Interviewer: One phenylalanine stands out on the binding face of this target, a Peptidase C39-like domain-containing protein from Bacteria: it is greasy, and it sits beside a tryptophan. Before we number anything, here is the target: MPYQEACEEASLIMVKMFWSEESLTQKLADQEIVRMVSWEEKNGYGVDVGAQEIAEIAKDFYGLDATVYYDTEVNTEHIKKILSDGSPMIIPAAGEILANPNYTGSGPPYHMIVLIGFNDSGFISHDPGTSFGASYEYSYETIENAIHDWTGSKSTVEEGRKAIVVLQPSE
And here is the starting design, a 65-residue minibinder: EEEFSEDELFILFLILSYLILRRMRNNNGGGLPEIDRPFTFEDFEELFEESGFEDFARFLRRRRR

Predicted complex (target, then binder):
Amino acid sequence: MPYQEACEEASLIMVKMFWSEESLTQKLADQEIVRMVSWEEKNGYGVDVGAQEIAEIAKDFYGLDATVYYDTEVNTEHIKKILSDGSPMIIPAAGEILANPNYTGSGPPYHMIVLIGFNDSGFISHDPGTSFGASYEYSYETIENAIHDWTGSKSTVEEGRKAIVVLQPSE
Amino acid sequence: EEEFSEDELFILFLILSYLILRRMRNNNGGGLPEIDRPFTFEDFEELFEESGFEDFARFLRRRRR
Repeated sequence: MPYQEACEEASLIMVKMFWSEESLTQKLADQEIVRMVSWEEKNGYGVDVGAQEIAEIAKDFYGLDATVYYDTEVNTEHIKKILSDGSPMIIPAAGEILANPNYTGSGPPYHMIVLIGFNDSGFISHDPGTSFGASYEYSYETIENAIHDWTGSKSTVEEGRKAIVVLQPSE
Repeated sequence: EEEFSEDELFILFLILSYLILRRMRNNNGGGLPEIDRPFTFEDFEELFEESGFEDFARFLRRRRR
């Protein structure tokens, strides 16, 4: 599962580049992943981080404003509103509940994906857990059930609270 | 050479995801509204070609067959 360890970096890059007017190249994408991993290591972040840590990294590494919503504020109607207002979001998720058929095995126990839109039947995502994860649709029920913040252990992911991370330009 | 490594496929994914988000932002005036039509492999191929990622576009064309 090589993509599991880069899911937060990919998610942050995707949202950062959504707000940026700069172009992403293959070389820059590779350099940015390495740069972010190196920075995270120097600043004491582990391999698996939660919504609050994603927000901190987004602020300190990219200078983005970050808002984290938890629990009762995390529901389909609120997520749709945020997307309709123009903000993609990062969600921590149980990969076994996402159950993407393109995952190796049952997928990463703890995962992170970007929601980019929705339609009549579900949310549209960019899922870095598979190379076929671009513009991938998950049902509304799947996303609501899969959202789980990091608990500190892969064995307790489904005990994690509901969380979403909304990132926007500070300017 | 005709096969991409896992690292290369990850970069392909990241670039494709970026191109899709850029297209959505430009078409919707900066919003992320309801997506009426899902992107197809033809759309992905076209995005790569328009943006100068010809190797990725060729890879997708082979997979469509």

Designer: That residue is the target's F18. In the starting model, L21, R25 and L32 of the binder all rest against it. The binder's first helix lies along the target's helices, and a loop then reaches the strand around the target's F118. Every structure and every binding outcome I describe is a computational prediction, not a measurement, so whether any of these proteins really binds is unknown. Each mutation is in the binder, and is tried on the best design so far.

Interviewer: Start in helix 1 and the loop after it. What does F13V/L14I/L21F/L32F do?

Designer: It is less likely to bind, by the model, so none of it is kept. F13 lies against the target's M14, H126, D127, P128, G133 and A134, while V13 meets only S131. I14 keeps A10 but trades I13 for I33. F21 holds all of L21's contacts, and F32 loses G86, S87 and P88. Valine is probably too small to fill F13's place, though four mutations together can't be separated.

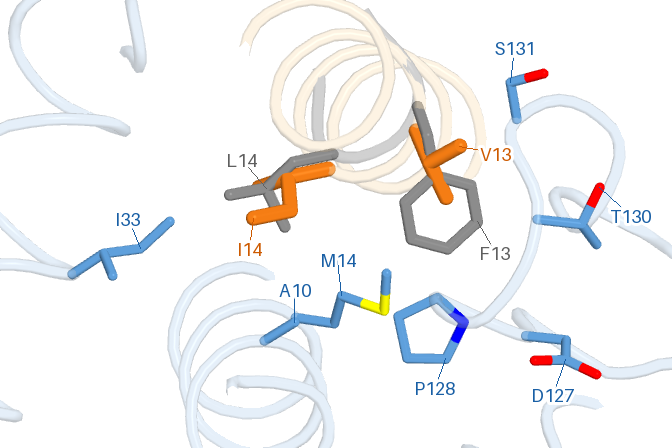
F13V/L14I near the target's M14, I33 and P128, with old side chains gray, new ones orange and target residues blue. Here and below, any dashes link polar atoms that lie close in one sampled model; the description keeps to bonds found in a majority of the models.

Interviewer: And I15L/G30A/G31A/E34D, which runs from the helix into the loop?

Designer: This variant is much less likely to bind, by the model, and is dropped. Before the change, I15 sits on the target's L24 and T25, the two glycines lightly brush G86, and E34 touches F118 and N119 with its negative charge near D120. Afterwards the prediction can't place the binder reliably, so there are no new contacts to read and no way to say which mutation matters.

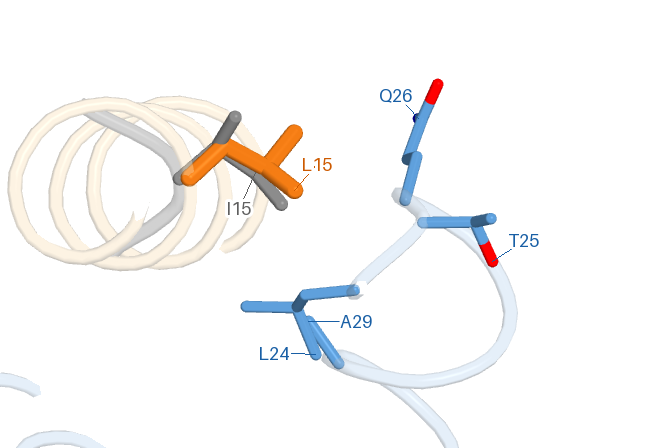
I15L beside the target's L24, T25, Q26 and A29.

Interviewer: Next is L21Y/R25Y/L32A/F53L. Three of those positions surround F18, don't they?

Designer: They do, and the variant is much less likely to bind, by the model; the earlier design stands. L21 covers the target's M14, F18, I116 and H126. R25 lies on F18 and W19 and hydrogen-bonds to their backbone, L32 spans F18 to I116, and F53 rests on Q26. Two tyrosines and an alanine change size and polarity all around F18, which may be too much at once. The new pose is too uncertain to show more.

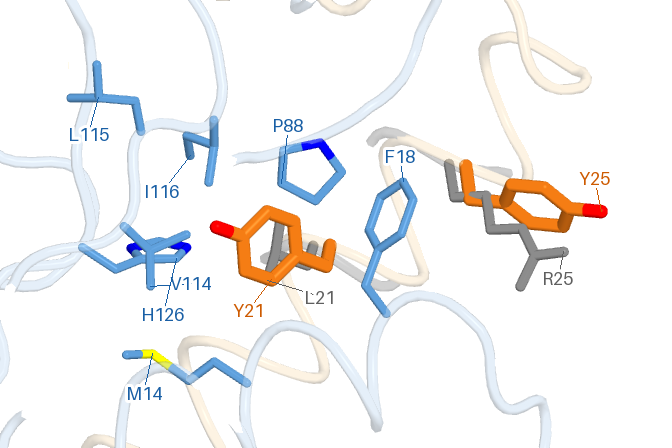
L21Y/R25Y around the target's M14, F18, I116 and H126.

Interviewer: Then F13Y/M24L/L32V/E34P, with a tyrosine for the phenylalanine at 13?

Designer: By the model, it is much less likely to bind, and nothing carries over. F13 fills a patch between the target's M14 and A134, M24 touches I116, L32 sits by F18 and P88, and E34 lies on F118. Tyrosine adds a polar hydroxyl to a mostly greasy contact, and proline stiffens the loop. Either could hurt, but without a dependable pose that is only a guess.

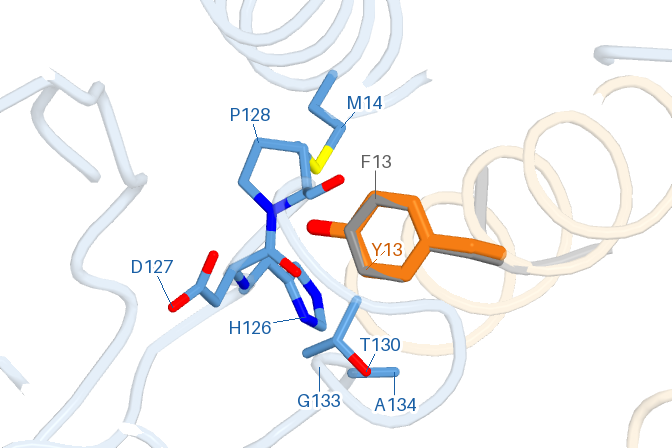
F13Y near the target's M14, H126, P128 and A134.

Interviewer: What about R25G/L32V/E34D/F39L?

Designer: Again the variant is much less likely to bind, by the model, so the best design so far is unchanged. R25G removes the whole side chain that hydrogen-bonds to the backbone of the target's F18 and W19. L32V and E34D each shorten a loop side chain, and F39 only grazes S135 to begin with. Losing R25's side chain is a plausible cause, but the binder's placement is unreliable and the mutations came together.

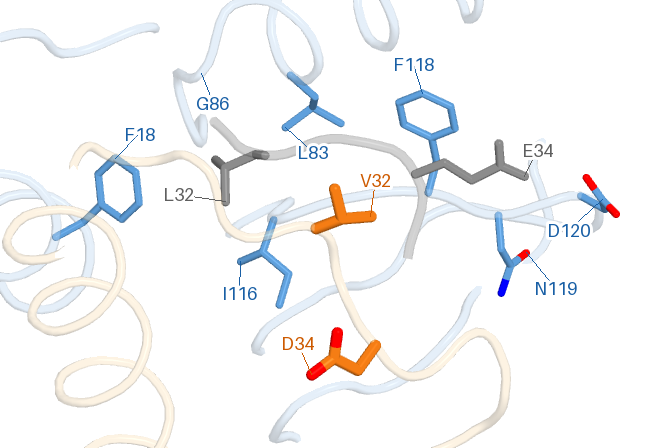
L32V/E34D near the target's F18, I116, F118 and D120, with the variant laid onto the earlier design's pose.

Interviewer: Now a single mutation near the start of helix 1: E6R.

Designer: The model sees no real change in how likely it is to bind, and the mutation is not adopted. E6 hydrogen-bonds to the target's Y3 through its own backbone, not its side chain. R6 has no lasting contact, while neighboring D7 now touches Y3 and F53 touches T25. Reversing the charge costs little here, probably because the E6 side chain wasn't doing much.

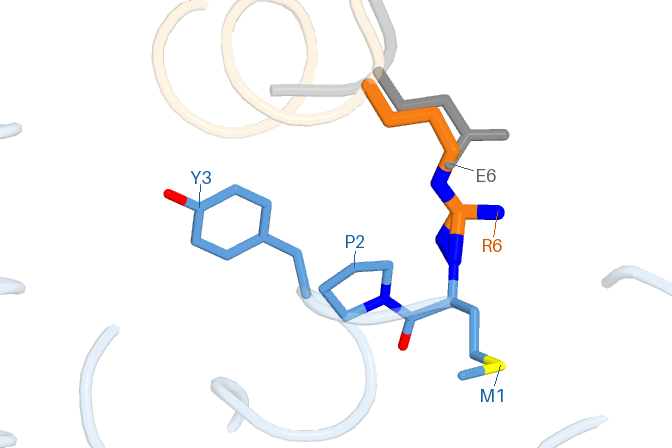
E6R near the target's M1, P2 and Y3.

Interviewer: E34 sits close to the target's D120, negative against negative. What happens with E34R?

Designer: Its likelihood of binding stays about level, by the model, so E34 remains. The repulsion does become a salt bridge between R34 and D120, and contact with N119 persists. But the contact with F118 goes, as does F44's with S135. Those losses may offset the better charge match.

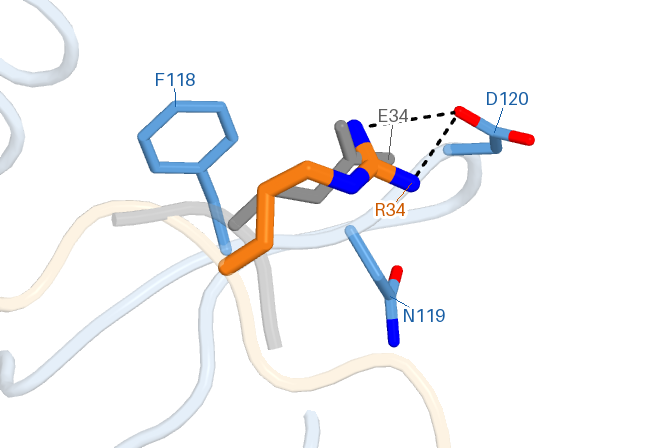
E34R near the target's F118, N119 and D120.

Interviewer: One step back in the loop, then: P33G.

Designer: This variant is more likely to bind, by the model, and becomes the best design so far. P33 merely grazes the target's L83, G117 and F118. G33 forms a backbone-to-backbone hydrogen bond with F118, beside the one I35 already makes. Glycine is small and flexible, which probably lets the loop settle against the strand.

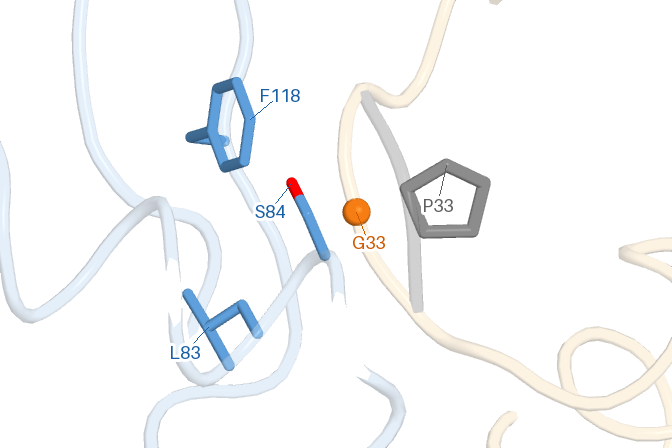
P33G near the target's L83, S84 and F118.

Interviewer: With G33 in place, what does I15Q/R22N/G31K/F39Q do?

Designer: It is much less likely to bind, by the model, and all four are left out. I15 is a greasy contact for the target's L24 and T25, and R22 hydrogen-bonds to the backbone of M17, S20 and E22. G31 and F39 touch almost nothing. Glutamine puts a polar group where I15 was greasy, and asparagine is much shorter than arginine, so both are suspects. The model gives no trustworthy pose to decide between them.

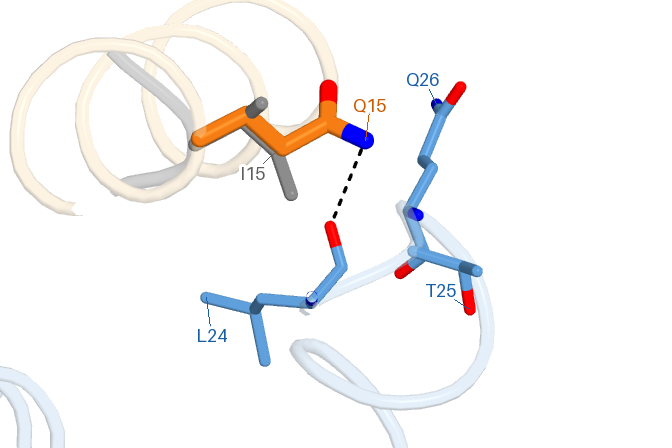
I15Q near the target's L24, T25 and Q26.

Interviewer: And F10L/F13D/I20Q/E34V, which puts a charge at 13?

Designer: Much less likely to bind, by the model, so it goes no further. Here the pose is readable. D13 just skims the target's T130 and S131, where F13 had covered a broad patch from M14 to A134. L10 keeps Y3 and I33 but loses A6 and A10. Q20 stays on H126 and adds a hydrogen bond to S135, and V34 stays on F118. A charged side chain in F13's greasy site is the likeliest problem, though not an isolated one.

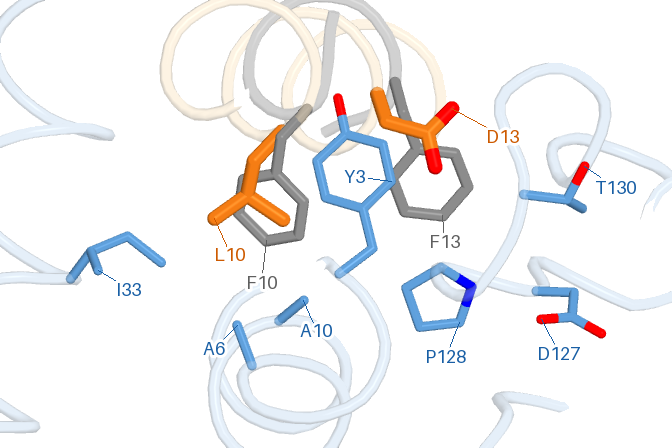
F10L/F13D near the target's Y3, A10, I33, P128 and T130.

Interviewer: L21 faces F18 directly. Does L21M on its own matter?

Designer: Hardly: the variant is about as likely to bind, by the model, and L21 stays. M21 still covers the target's M14, F18, I116 and H126, and also reaches P88. Elsewhere, R22 loses a hydrogen bond to the backbone of M17, and L32 loses L83. Methionine is greasy and similar in size to leucine, which probably explains the even result.

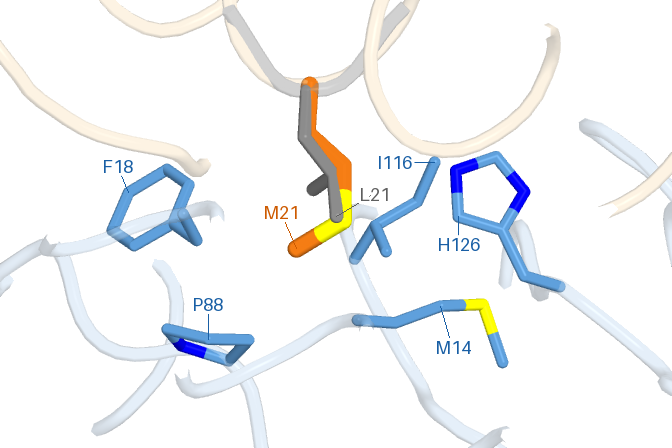
L21M near the target's M14, F18, I116 and H126.

Interviewer: Now a spread-out set, E6D/L12M/R25K/F53E.

Designer: By the model, this one is more likely to bind, and all four mutations are carried forward. D6 has no steady contact, and M12 only grazes the target's S131. K25 still lies on F18 and hydrogen-bonds to its backbone, but gives up R25's bond to S20 and its salt bridge with E21. E53 stays on Q26 and adds a hydrogen bond to it, a sensible match of two polar side chains. That is the clearest gain in contacts, but they don't show which mutation earns the improvement.

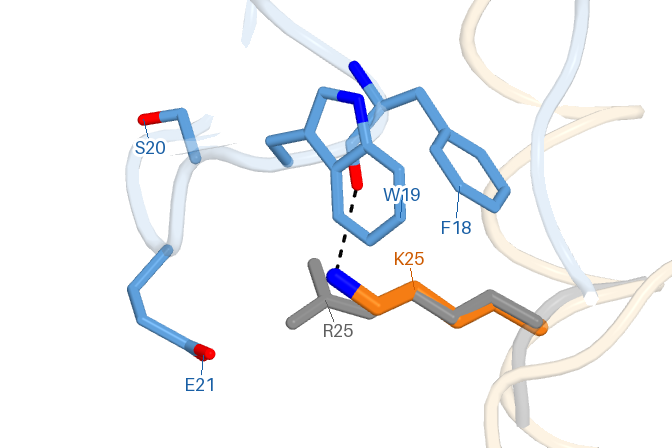
R25K near the target's F18, W19, S20 and E21.

Interviewer: On that new background, D6Q/I15L/L21I/G33V?

Designer: By the model, it is much less likely to bind, so the best design so far still leads. Q6 makes no steady contact, and L15 keeps everything I15 touched: the target's L24, T25 and Q26. I21 loses I116. V33 loses the backbone hydrogen bond to F118 and only grazes that strand. Valine's bulk may keep the loop from pairing as glycine does, though L21I could share the blame.

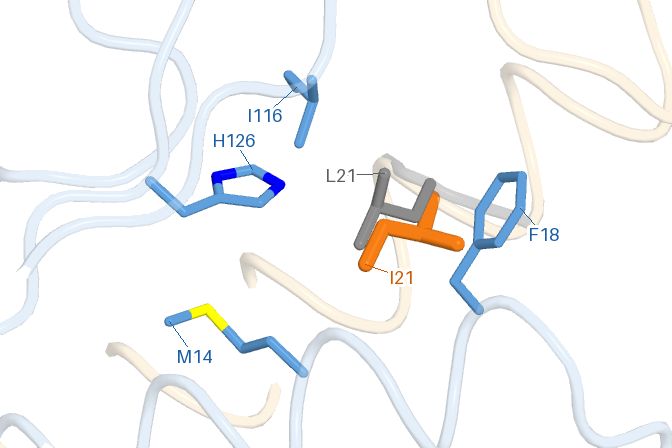
L21I near the target's M14, F18, I116 and H126.

Interviewer: Y18F/K25S/G31Q/F39A takes away a hydroxyl and a charge. What follows?

Designer: It is less likely to bind, by the model, and is set aside. F18 of the binder still rests on the target's M17, S23 and L24, but lacks the hydroxyl and so the hydrogen bond to E22's backbone. S25 is too short to do more than graze the target's F18, and its hydrogen bond is gone too. Q31 makes no steady contact, while A39 gains a backbone hydrogen bond to S135. The two lost side-chain bonds are a reasonable explanation, shared between them.

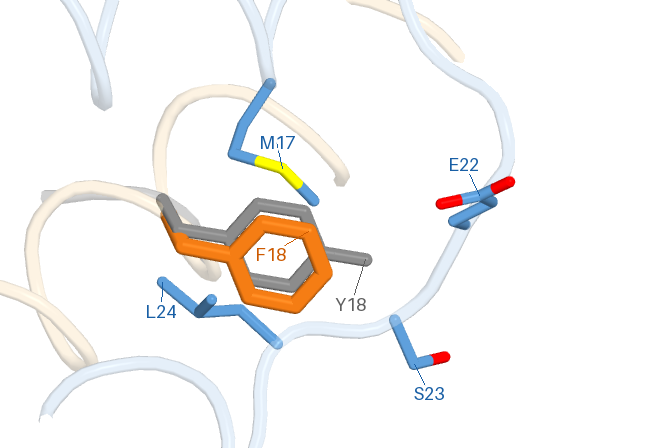
Y18F near the target's M17, E22, S23 and L24.

Interviewer: I15 has only changed in company so far. What does I15V do by itself?

Designer: It leaves the likelihood of binding about where it was, by the model, and I15 is retained. V15 touches the target's L24, T25, Q26 and A29 only lightly, where I15 sat firmly on the first three. Valine is a little smaller but just as greasy, so the site seems to accept it.

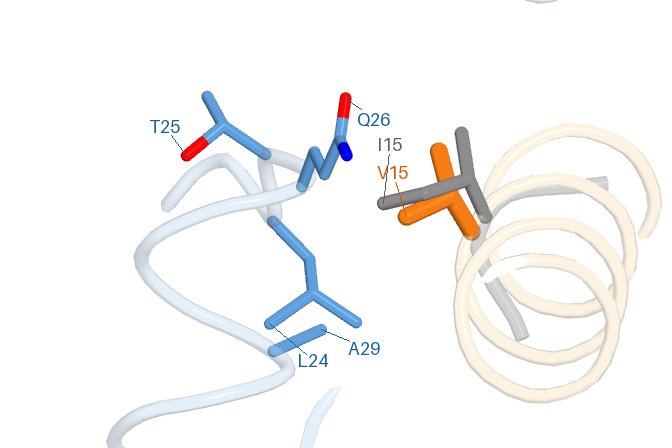
I15V near the target's L24, T25, Q26 and A29.

Interviewer: And D6S/L21H/K25L/E53F, which again crowds around F18?

Designer: That variant is much less likely to bind, by the model, and none of it is kept. H21 holds on to the target's F18 but loses M14, I116 and H126. L25 has no steady contact at all, so K25's hydrogen bond disappears. F53 still lies on Q26 without E53's hydrogen bond, and S6 gains Y3. A polar histidine in a mostly greasy site probably hurts, as may the loss of K25, but they weren't tested apart.

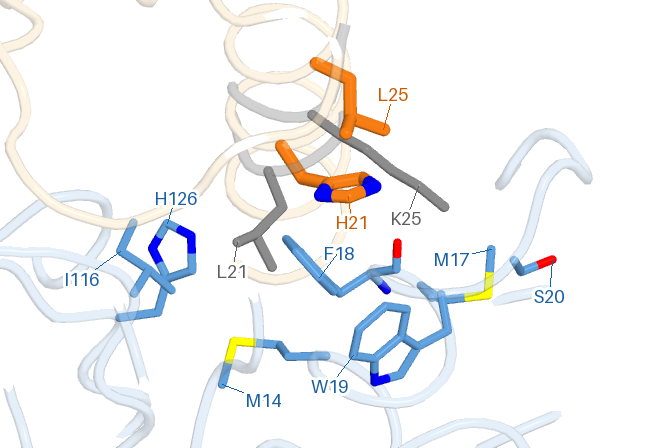
L21H/K25L near the target's M14, F18, W19, I116 and H126.

Interviewer: Does E34R look any different on this background?

Designer: No, it is about as likely to bind, by the model, and E34 stays. This time R34 touches both F118 and N119 of the target and forms the salt bridge with D120. Even so, the better charge match brings no predicted benefit, and the contacts don't explain why.

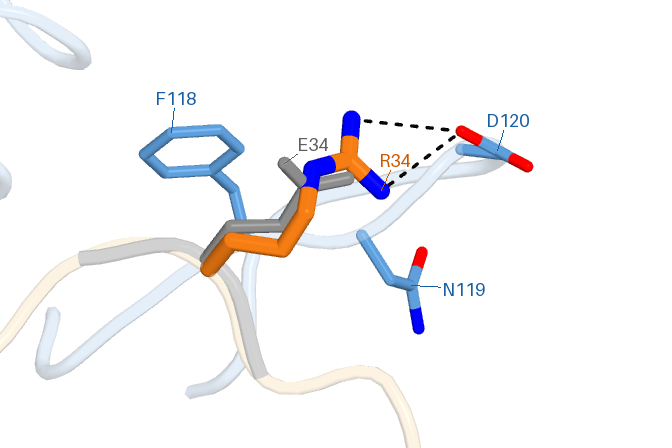
E34R near the target's F118, N119 and D120, on the later design.

Interviewer: And L21M, repeated here?

Designer: Also no meaningful shift in the likelihood of binding, by the model, so leucine remains. M21 keeps all of L21's target contacts: M14, F18, I116 and H126. Small exchanges nearby, such as L14 moving from I13 to I33, seem to cancel out. One greasy side chain again stands in for another.

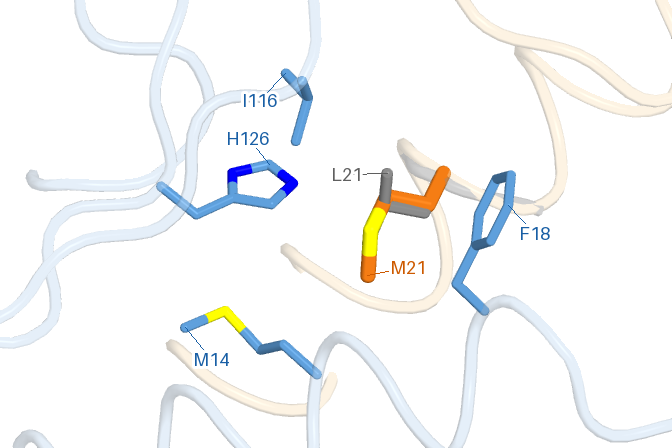
L21M near the target's M14, F18, I116 and H126, on the later design.

Interviewer: S17 hydrogen-bonds to the target's H126. Does S17A break that?

Designer: It doesn't, and the variant is about as likely to bind as before, by the model; S17 is left in place. The bond comes from the binder's backbone, so A17 still makes it, and still touches M14 and H126. The serine hydroxyl appears to add little.

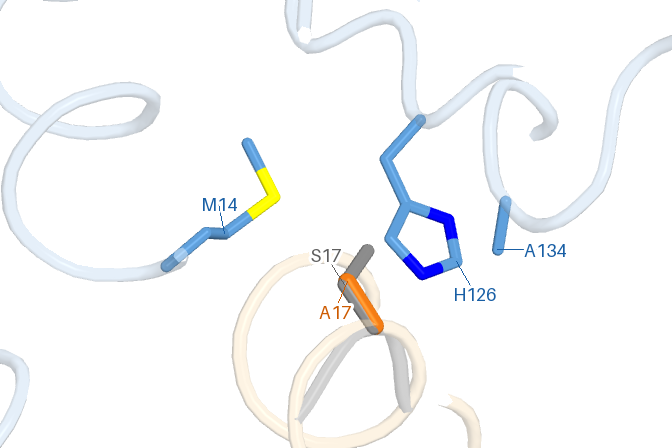
S17A near the target's M14, H126 and A134.

Interviewer: So which design comes out on top?

Designer: The one carrying P33G and E6D/L12M/R25K/F53E. By the model, it is much more likely to bind than the starting design. Its sequence is: EEEFSDDELFIMFLILSYLILRRMKNNNGGGLGEIDRPFTFEDFEELFEESGEEDFARFLRRRRR

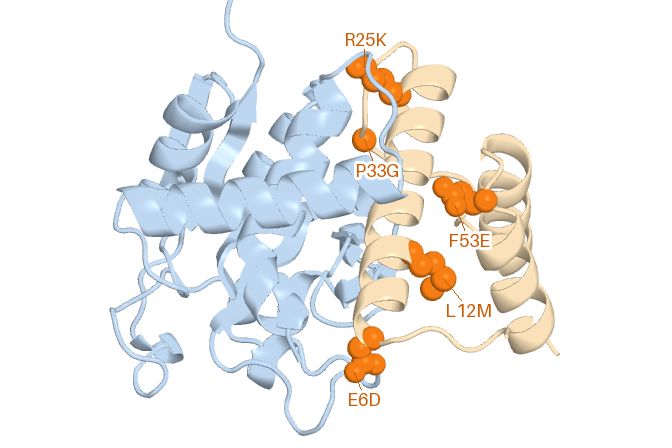
The whole final complex, with the target pale blue, the binder pale orange and the side chains that differ from the start as orange spheres.

Interviewer: What does this target want from a binder, then?

Designer: The predictions favor a greasy helix 1 against the target's own helices. At 13 they favor phenylalanine, large and without a polar group: valine, tyrosine and aspartate all sit in losing variants, though never alone. At 21 they favor leucine or methionine; tyrosine, isoleucine and histidine appear only in much weaker company. At 15, isoleucine or valine serves, while glutamine is a risk.

Around F18, position 25 seems to want a long, positively charged side chain that can reach its backbone. Arginine and lysine both do, whereas glycine, serine, leucine and tyrosine all come in losing variants. Keeping Y18's hydroxyl looks prudent too. In the loop, glycine at 33 has the firmest support: it gains alone, and the variant that replaces it with valine loses the pairing with F118. At 53, glutamate suits Q26, but its share of the gain is unknown.

Other places are forgiving. Position 6 accepts a reversed charge, 17 does without its hydroxyl, and a salt bridge from 34 to D120 adds nothing the model can see. What to avoid is polar or charged groups in the greasy center, bulk at 33, and a short or uncharged residue at 25. Where mutations came together, those remain suspicions to test one at a time.